Comparing nanobody variants against a folate pathway enzyme

The target is 2-amino-4-hydroxy-6-hydroxymethyldihydropteridine pyrophosphokinase, an enzyme of folate synthesis, here from Bacteroidota. The site is made mostly of loops, bordered by short stretches of strand and helix.

The target's sequence: MARVFLLLGGNQGDRLKTLSRAKEEITQRIGELKRESSVYETAPWGFEGDAFFLNQLLVVETEMGAEAVLEAALDIENNLGRRRAEQHWAGRSMDIDILLYDNLIVDKKNLSIPHPRLHLRRFALEPLNEIAGDLEHPVLGKTMSTLLLECKDKLTVTALVDK

The starting nanobody: EVQLVESGGGLVKPGGSLRLSCAASGFTYNTIYMAWFRQAPGKEREFVSKIWLDGTINYADSVKGRFTISRDNAKNSLYLQMNSLRAEDTAVYYCARTEYSEDGYEIIWGQGTLVTVSS

Predicted starting complex, target first:
């Protein structure tokens, strides 16, 4: 059994409903949900008037290898995208990023684990600190709480009050 | 540009020993650690051992007590002493150097050296 940290994110459509649907798909297709963070809202960088990003971190136990998890995550993203009829610049209704897979270090053409920029992004570190603050980053050798403290990203990231 | 070249692989009988070397060309200012990884046929590349910039050392459980990582900073070289070799140690062994970059961190891989443990 492996512990996989999946970061969900989106800024289009009914974001909370899409997060909930993605969580259902992940639980059915990837593995058992063990932990979930609060949903976090991030102000748009470099643009105004657009919907804020919502992020949620899930911890899933799986028997799937890292590449199989990636393939499933990509398929789930595609399934969620089929409901929109948007074209150019549509973006994606939901991104599913693998942040961590146990202490594994993977560096392949289309798969990097740990996610190489997770320590640079407040929207990744805030939920990581909430649910796994004492976890050490396998490359950087620092805890998630330490990485959050040192993070230079100044974007406001706020946990949403559950409705 | 940093390049890593491994050497010292070969065929060895179970219980035997090999010493791997990794020579690094080029220099970088933002090293996090140097490490050995290995990849057996049909399997994912897996961690073997790393040595952090401050000299702290980690080993995978499967090699503890049998493998010893070391470095020579003057020669810009990394070593792996492998003792009590087993068939399951058969793999291509890769030297790696992980460095901070503007986009996070980056892992620089060598081309690998084959170790075969067989009767």
């Amino acid at each position: 059994m492996a512990r996989v940290f999946l970061l969900l994110g989106g800024n289009q459509g009914d974001r909370l409903k899409t997060l909930s649907r993605a969580k259902e798909e992940i639980t059915q297709r990837i593995g058992e949900l063990k932990r979930e963070s609060s949903v976090y809202e991030t102000a748009p960088w470099g643009f105004e008037g657009d919907a804020f990003f919502l992020n949620q971190l899930l911890v899933v136990e799986t028997e799937m290898g890292a590449e199989a998890v990636l393939e499933a995550a990509l398929d789930i993203e595609n399934n969620l995208g089929r409901r929109r009829a948007e074209q150019h610049w549509a973006g994606r209704s939901m991104d599913i990023d693998i942040l961590l897979y146990d202490n594994l270090i993977v560096d392949k053409k289309n798969l990097s684990i740990p996610h190489p920029r997770l320590h640079l992004r407040r929207f990744a570190l805030e939920p990581l600190n909430e649910i796994a603050g004492d976890l050490e980053h396998p490359v950087l050798g620092k805890t998630m709480s330490t990485l959050l403290l040192e993070c230079k990203d100044k974007l406001t990231v706020t946990a949403l009050v559950d409705k | 540009e940093v390049q890593l070249v491994e050497s010292g692989g070969g065929l060895v009988k179970p219980g035997g020993s090999l010493r791997l070397s990794c020579a690094a060309s080029g220099f970088t200012y933002n090293t996090i650690y140097m490490a050995w990884f290995r990849q057996a046929p049909g399997k994912e590349r897996e961690f073997v051992s790393k040595i952090w910039l401050d000299g702290t050392i980690n080993y995978a459980d499967s090699v503890k007590g049998r493998f010893t990582i070391s470095r020579d900073n003057a020669k810009n070289s990394l070593y792996l002493q492998m003792n009590s070799l087993r068939a399951e140690d058969t793999a291509v062994y890769y030297c790696a150097r992980t460095e901070y970059s503007e986009d996070g961190y980056e892992i620089i891989w060598g081309q690998g050296t084959l170790v075969t443990v067989s009767s």

All structures and changes in binding described here come from computer prediction, with no laboratory measurement. Residues are numbered sequentially along each chain, without an antibody numbering scheme.

On the target, the site spans Leu104 to Lys108, Pro114 to Leu120, and His137 to Leu140. The nanobody faces it with its three variable loops, CDR1 to CDR3, and part of its framework. Each round makes replacements in the best nanobody so far, called the baseline.

What happens with leucine in place of Ile32 in CDR1 and valine in place of Thr98 in CDR3? The modelled interface improves, and both replacements enter the baseline. Thr98 only grazes the target's Val139, whereas valine packs against it; position 32 stays peripheral. The nanobody's Tyr105 also takes over from Trp52 in packing against the target's Leu140. Trading a hydroxyl for a methyl plausibly suits this nonpolar patch, though the paired replacements cannot be judged separately.

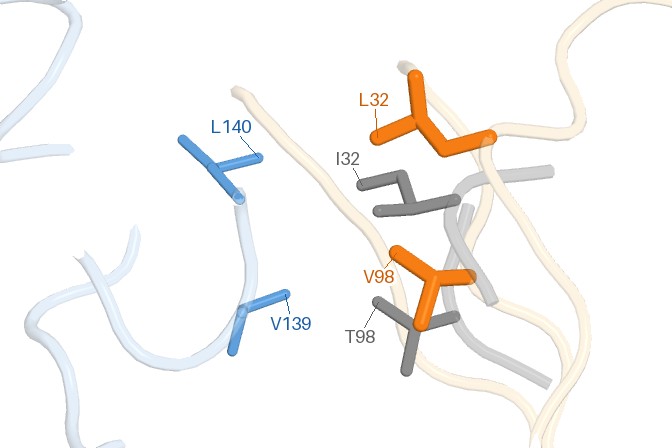
Leucine in place of Ile32 and valine in place of Thr98 near the target's Val139 and Leu140, with old side chains gray, new ones orange and target residues blue. Only one of the repeated predictions is pictured each time, with dashes for its possible hydrogen bonds; the discussion ignores those that don't recur across predictions.

How does methionine fare in place of Tyr105 in CDR3? It scores far below the baseline. Tyrosine hydrogen bonds to the backbone of the target's Pro114 and lies against Pro116, His119, His137, Val139 and Leu140. With methionine, the nanobody has no reliable predicted position, suggesting that a flexible nonpolar chain cannot stand in for the ring and its hydroxyl.

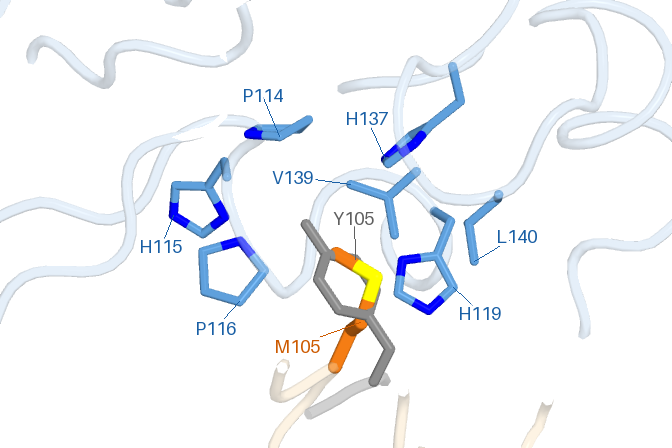
Methionine in place of Tyr105, with target residues including Pro114, Pro116 and His137.

What about leucine in place of Asp103, also in CDR3, with valine in place of Tyr105? The modelled interface deteriorates sharply. Asp103 only skims the target's Pro116, Arg117 and Leu120, so losing the closely packed tyrosine is the likelier cause. The variant's placement is too uncertain to describe new contacts.

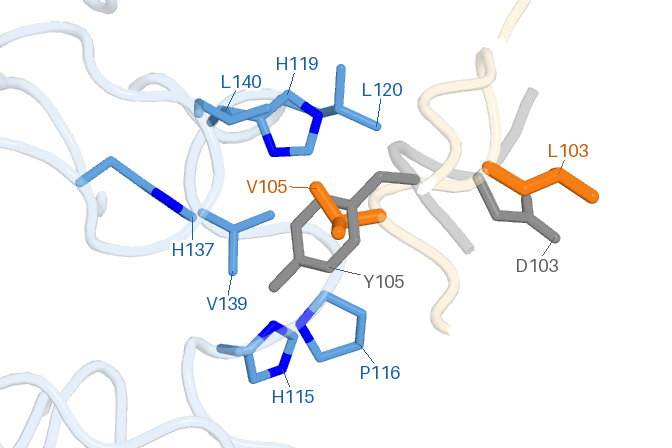
Leucine in place of Asp103 and valine in place of Tyr105, near the target's Pro116, His119 and Leu120.

Does anything change with glycine in place of Asn30 in CDR1 and tyrosine in place of Asn58 in CDR2? This pair scores below the baseline and is dropped. Neither position keeps a consistent contact with the target before or after, so the contacts do not explain the result.

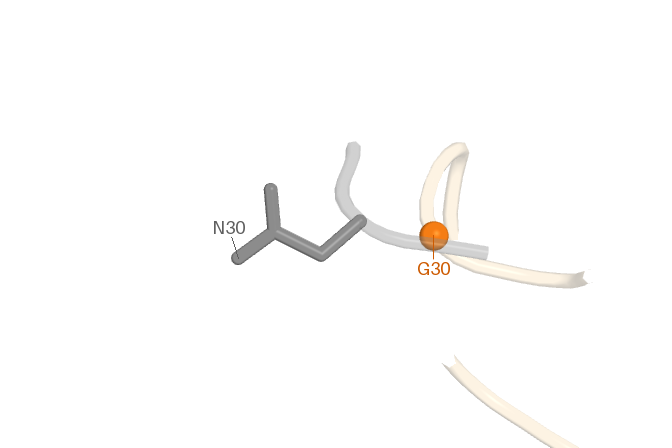
Glycine in place of Asn30, with no target residue near enough to draw.

What follows from arginine in place of Tyr105 and glutamate in place of Ile107? The variant scores far below the baseline and has no dependable docked arrangement. The original isoleucine lightly touches the target's Ile105, Asp107 and Val139. Glutamate might be repelled by that aspartate, while arginine brings charge where tyrosine meets largely nonpolar surfaces. Either could contribute.

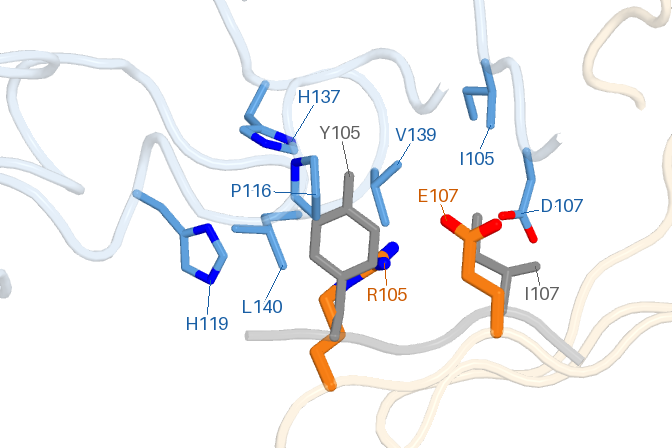
Arginine in place of Tyr105 and glutamate in place of Ile107, laid onto the earlier design's pose near the target's Ile105, Asp107 and Pro116.

How does the design respond to arginine in place of Lys50 in CDR2 and methionine in place of Tyr100 in CDR3? Its modelled interface improves, making this the new baseline. Lysine brushes the target's Val139, and arginine extends that light contact to Pro138 and Gly141. Methionine just reaches the target's His119 and Leu140, where Tyr100 has no lasting contact. The nanobody's Trp52 also regains its packing against Leu140. This round alone cannot divide the credit.

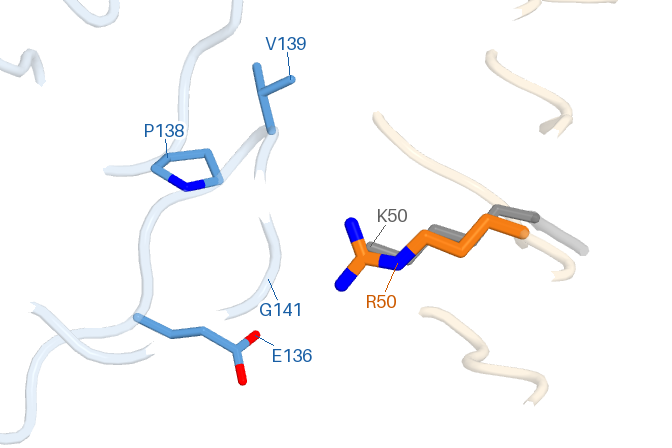
Arginine in place of Lys50, beside the target's Glu136, Pro138, Val139 and Gly141.

What if lysine goes back in place of Arg50, with Met100 retained? The result scores above the baseline and replaces it. Lysine makes no persistent contact, but the nanobody's Val98 packs against the target's Val139, and Tyr105 gains a hydrogen bond between its own backbone and that of the target's Pro116. Trp52 stops packing on the target's Leu140 and Gly141. This design differs from the first round's only by Met100, which isolates that replacement as helpful, perhaps because a flexible side chain fits the edge of the site more easily.

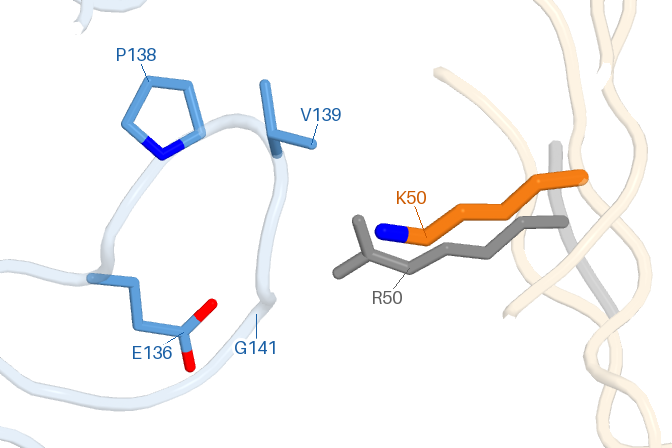
Lysine in place of Arg50, beside the target's Glu136, Pro138, Val139 and Gly141.

What does isoleucine do in place of Tyr105? The modelled interface deteriorates greatly. Isoleucine keeps the backbone bond to the target's Pro116 and packs against His119, Val139 and Leu140, but loses the hydrogen bond to Pro114 and the packing on Pro116 and His137. A short, branched side chain apparently fills too little of the space between these loops.

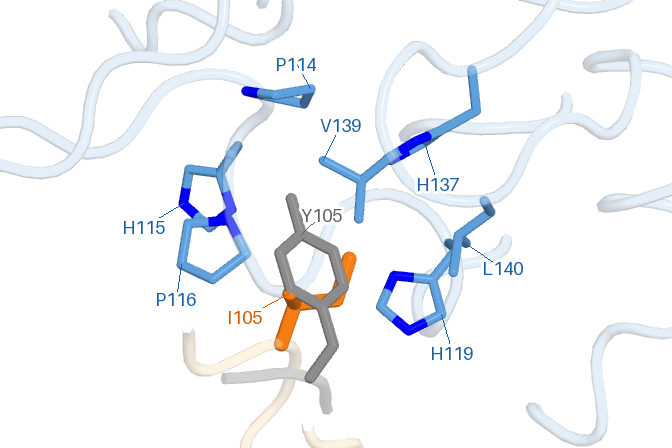
Isoleucine in place of Tyr105, with target residues including Pro116, His119, Val139 and Leu140.

How do tryptophan in place of Asp103 and aspartate in place of Gly104 compare? Together they score far below the baseline. Old and new residues alike only skim the target around His119 and Leu120. The neighbouring Tyr105, however, loses its hydrogen bonds to the target's Pro114 and Pro116, along with its packing on Pro116. Added bulk or the loss of glycine's flexibility may shift CDR3.

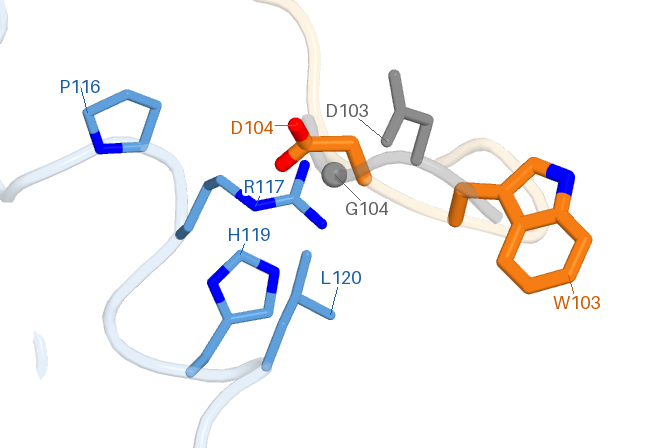
Tryptophan in place of Asp103 and aspartate in place of Gly104, near the target's Pro116, Arg117, His119 and Leu120.

What comes of methionine in place of Tyr33 in CDR1 and valine in place of Glu102 in CDR3? The modelled interface deteriorates severely, leaving no trustworthy placement. Tyr33 packs against the target's Val139 and hydrogen bonds to its backbone, while Glu102 merely grazes the target's Leu120. That makes the tyrosine the more probable loss, although the round does not isolate it.

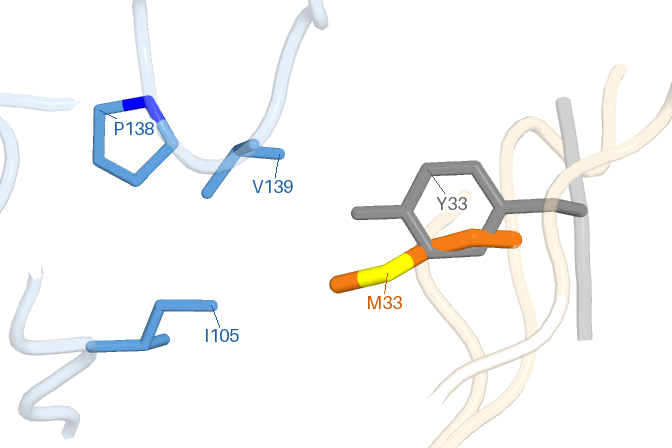
Methionine in place of Tyr33, near the target's Ile105, Pro138 and Val139.

How does methionine in place of Tyr105 fare now that the baseline carries Met100? Again it scores far below, and the nanobody cannot be positioned with confidence. The change at position 100 evidently does not make up for tyrosine's contacts with the target's Pro114, Pro116 and His137.

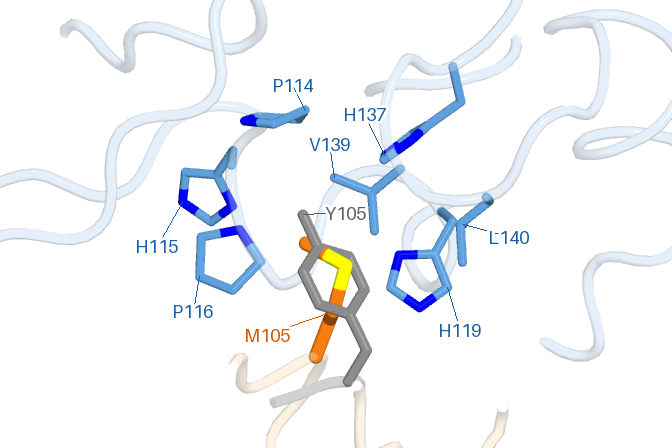
Methionine in place of Tyr105, with target residues including Pro114, Pro116 and Val139.

What is the effect of alanine in place of Tyr33 with isoleucine in place of Tyr105? The modelled interface deteriorates steeply, and no clear arrangement emerges. The pair removes aromatic rings that lie against the target's Val139. Since this isoleucine is already very costly alone, alanine's share is unknown.

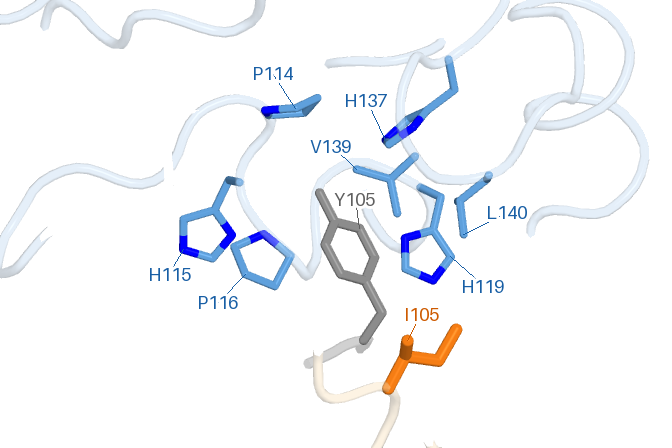
Isoleucine in place of Tyr105, laid onto the earlier design's pose near the target's Pro116, His137 and Val139.

Where does histidine in place of Tyr105 rank? It scores far below the baseline. Histidine packs against the target's Pro114, Pro116 and Val139 and preserves the backbone bond to Pro116. Missing are the hydrogen bond to Pro114 and the packing on His137 and Leu140, which suggests that the smaller, more polar ring lacks the necessary reach.

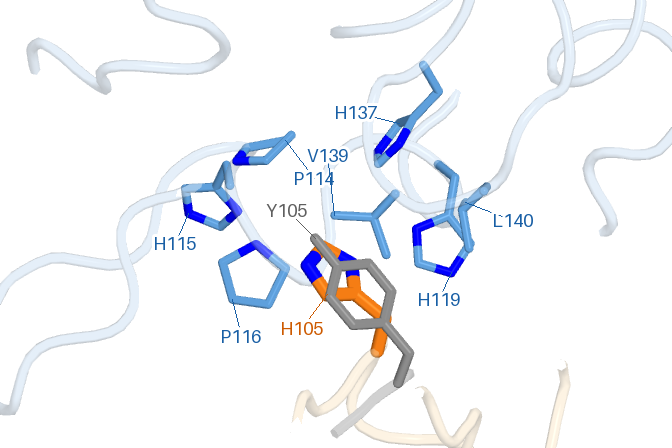
Histidine in place of Tyr105, with target residues including Pro114, Pro116 and Val139.

What happens with valine in place of Tyr33 and phenylalanine in place of Ile107? The modelled interface deteriorates by a wide margin. Phenylalanine packs against the target's Ile105 and Asp107, which isoleucine only brushes, but valine loses tyrosine's hold on the target's Val139. Among other shifts, the nanobody's Glu44 trades packing on the target's Leu104 for a salt bridge to Lys108. The new contacts seem not to compensate for those lost.

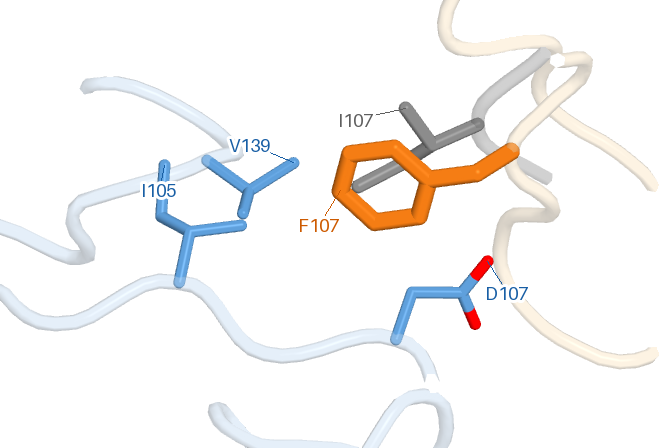
Phenylalanine in place of Ile107, near the target's Ile105, Asp107 and Val139.

What about glutamate in place of Asp103 and isoleucine in place of Gly104? The variant scores about level with the baseline, which stays. Where aspartate makes only glancing contact, glutamate forms a salt bridge with the target's Lys152 and a backbone hydrogen bond to His119. Isoleucine just touches the target's Leu120. Meanwhile Tyr105 loses its hydrogen bonds to the target, and Val98 its packing, so gains and losses may cancel.

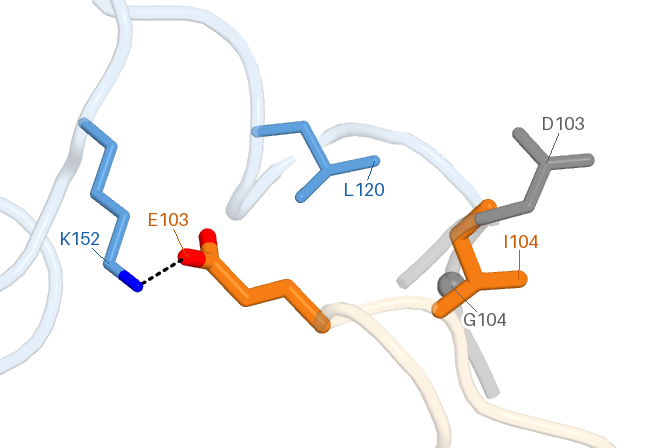
Glutamate in place of Asp103 and isoleucine in place of Gly104, with the old nanobody laid onto the new pose near the target's Leu120 and Lys152.

How does asparagine fare in place of Tyr105? It scores far below the baseline, with no reliable bound position. Asparagine can form hydrogen bonds, but probably offers too little surface to reproduce tyrosine's packing across the target's Pro116, His137, Val139 and Leu140.

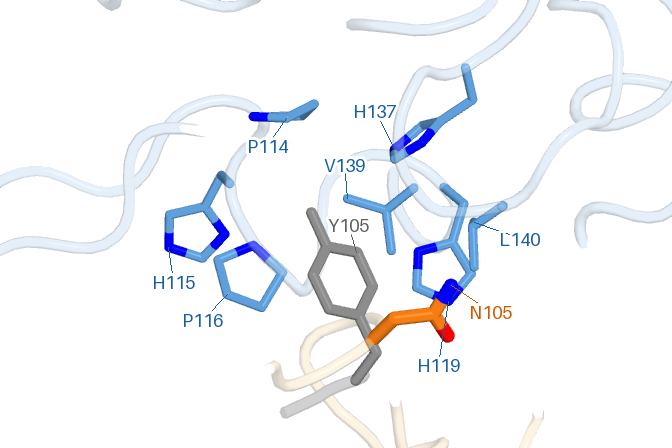
Asparagine in place of Tyr105, laid onto the earlier design's pose near the target's Pro114, Pro116 and His137.

The best design overall comes from the seventh round, with leucine in place of Ile32, valine in place of Thr98 and methionine in place of Tyr100. It scores far above the start, and its interface is predicted with confidence.

Its sequence: EVQLVESGGGLVKPGGSLRLSCAASGFTYNTLYMAWFRQAPGKEREFVSKIWLDGTINYADSVKGRFTISRDNAKNSLYLQMNSLRAEDTAVYYCARVEMSEDGYEIIWGQGTLVTVSS

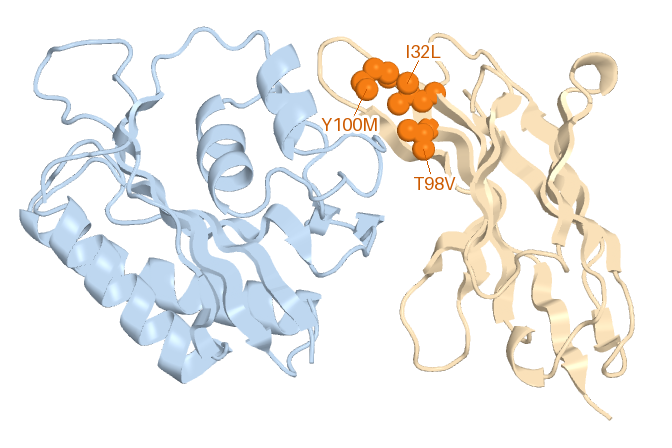
The whole final complex, with the target pale blue, the nanobody pale orange and side chains that differ from the start as orange spheres.

Against this target, the predictions favor above all a tyrosine at nanobody position 105, spanning the target's Pro116 and Val139 loops and hydrogen bonding to backbone. Nonpolar chains, histidine and asparagine all fall far short there. They also appear to favor Tyr33 against the target's Val139, although it is only ever replaced alongside another residue. In the framework, Phe37, Glu44 and Trp109 meet the target's Ile105, Leu104 and Asp107 respectively, with alternatives untested.

Around that core, the predictions prefer nonpolar Leu32 and Val98 as a pair, methionine over tyrosine at 100, and lysine over arginine at 50. They argue against giving up Tyr33 or Tyr105, even for extra contacts elsewhere, and against replacements at 103 and 104 that disturb Tyr105 without offering something in return.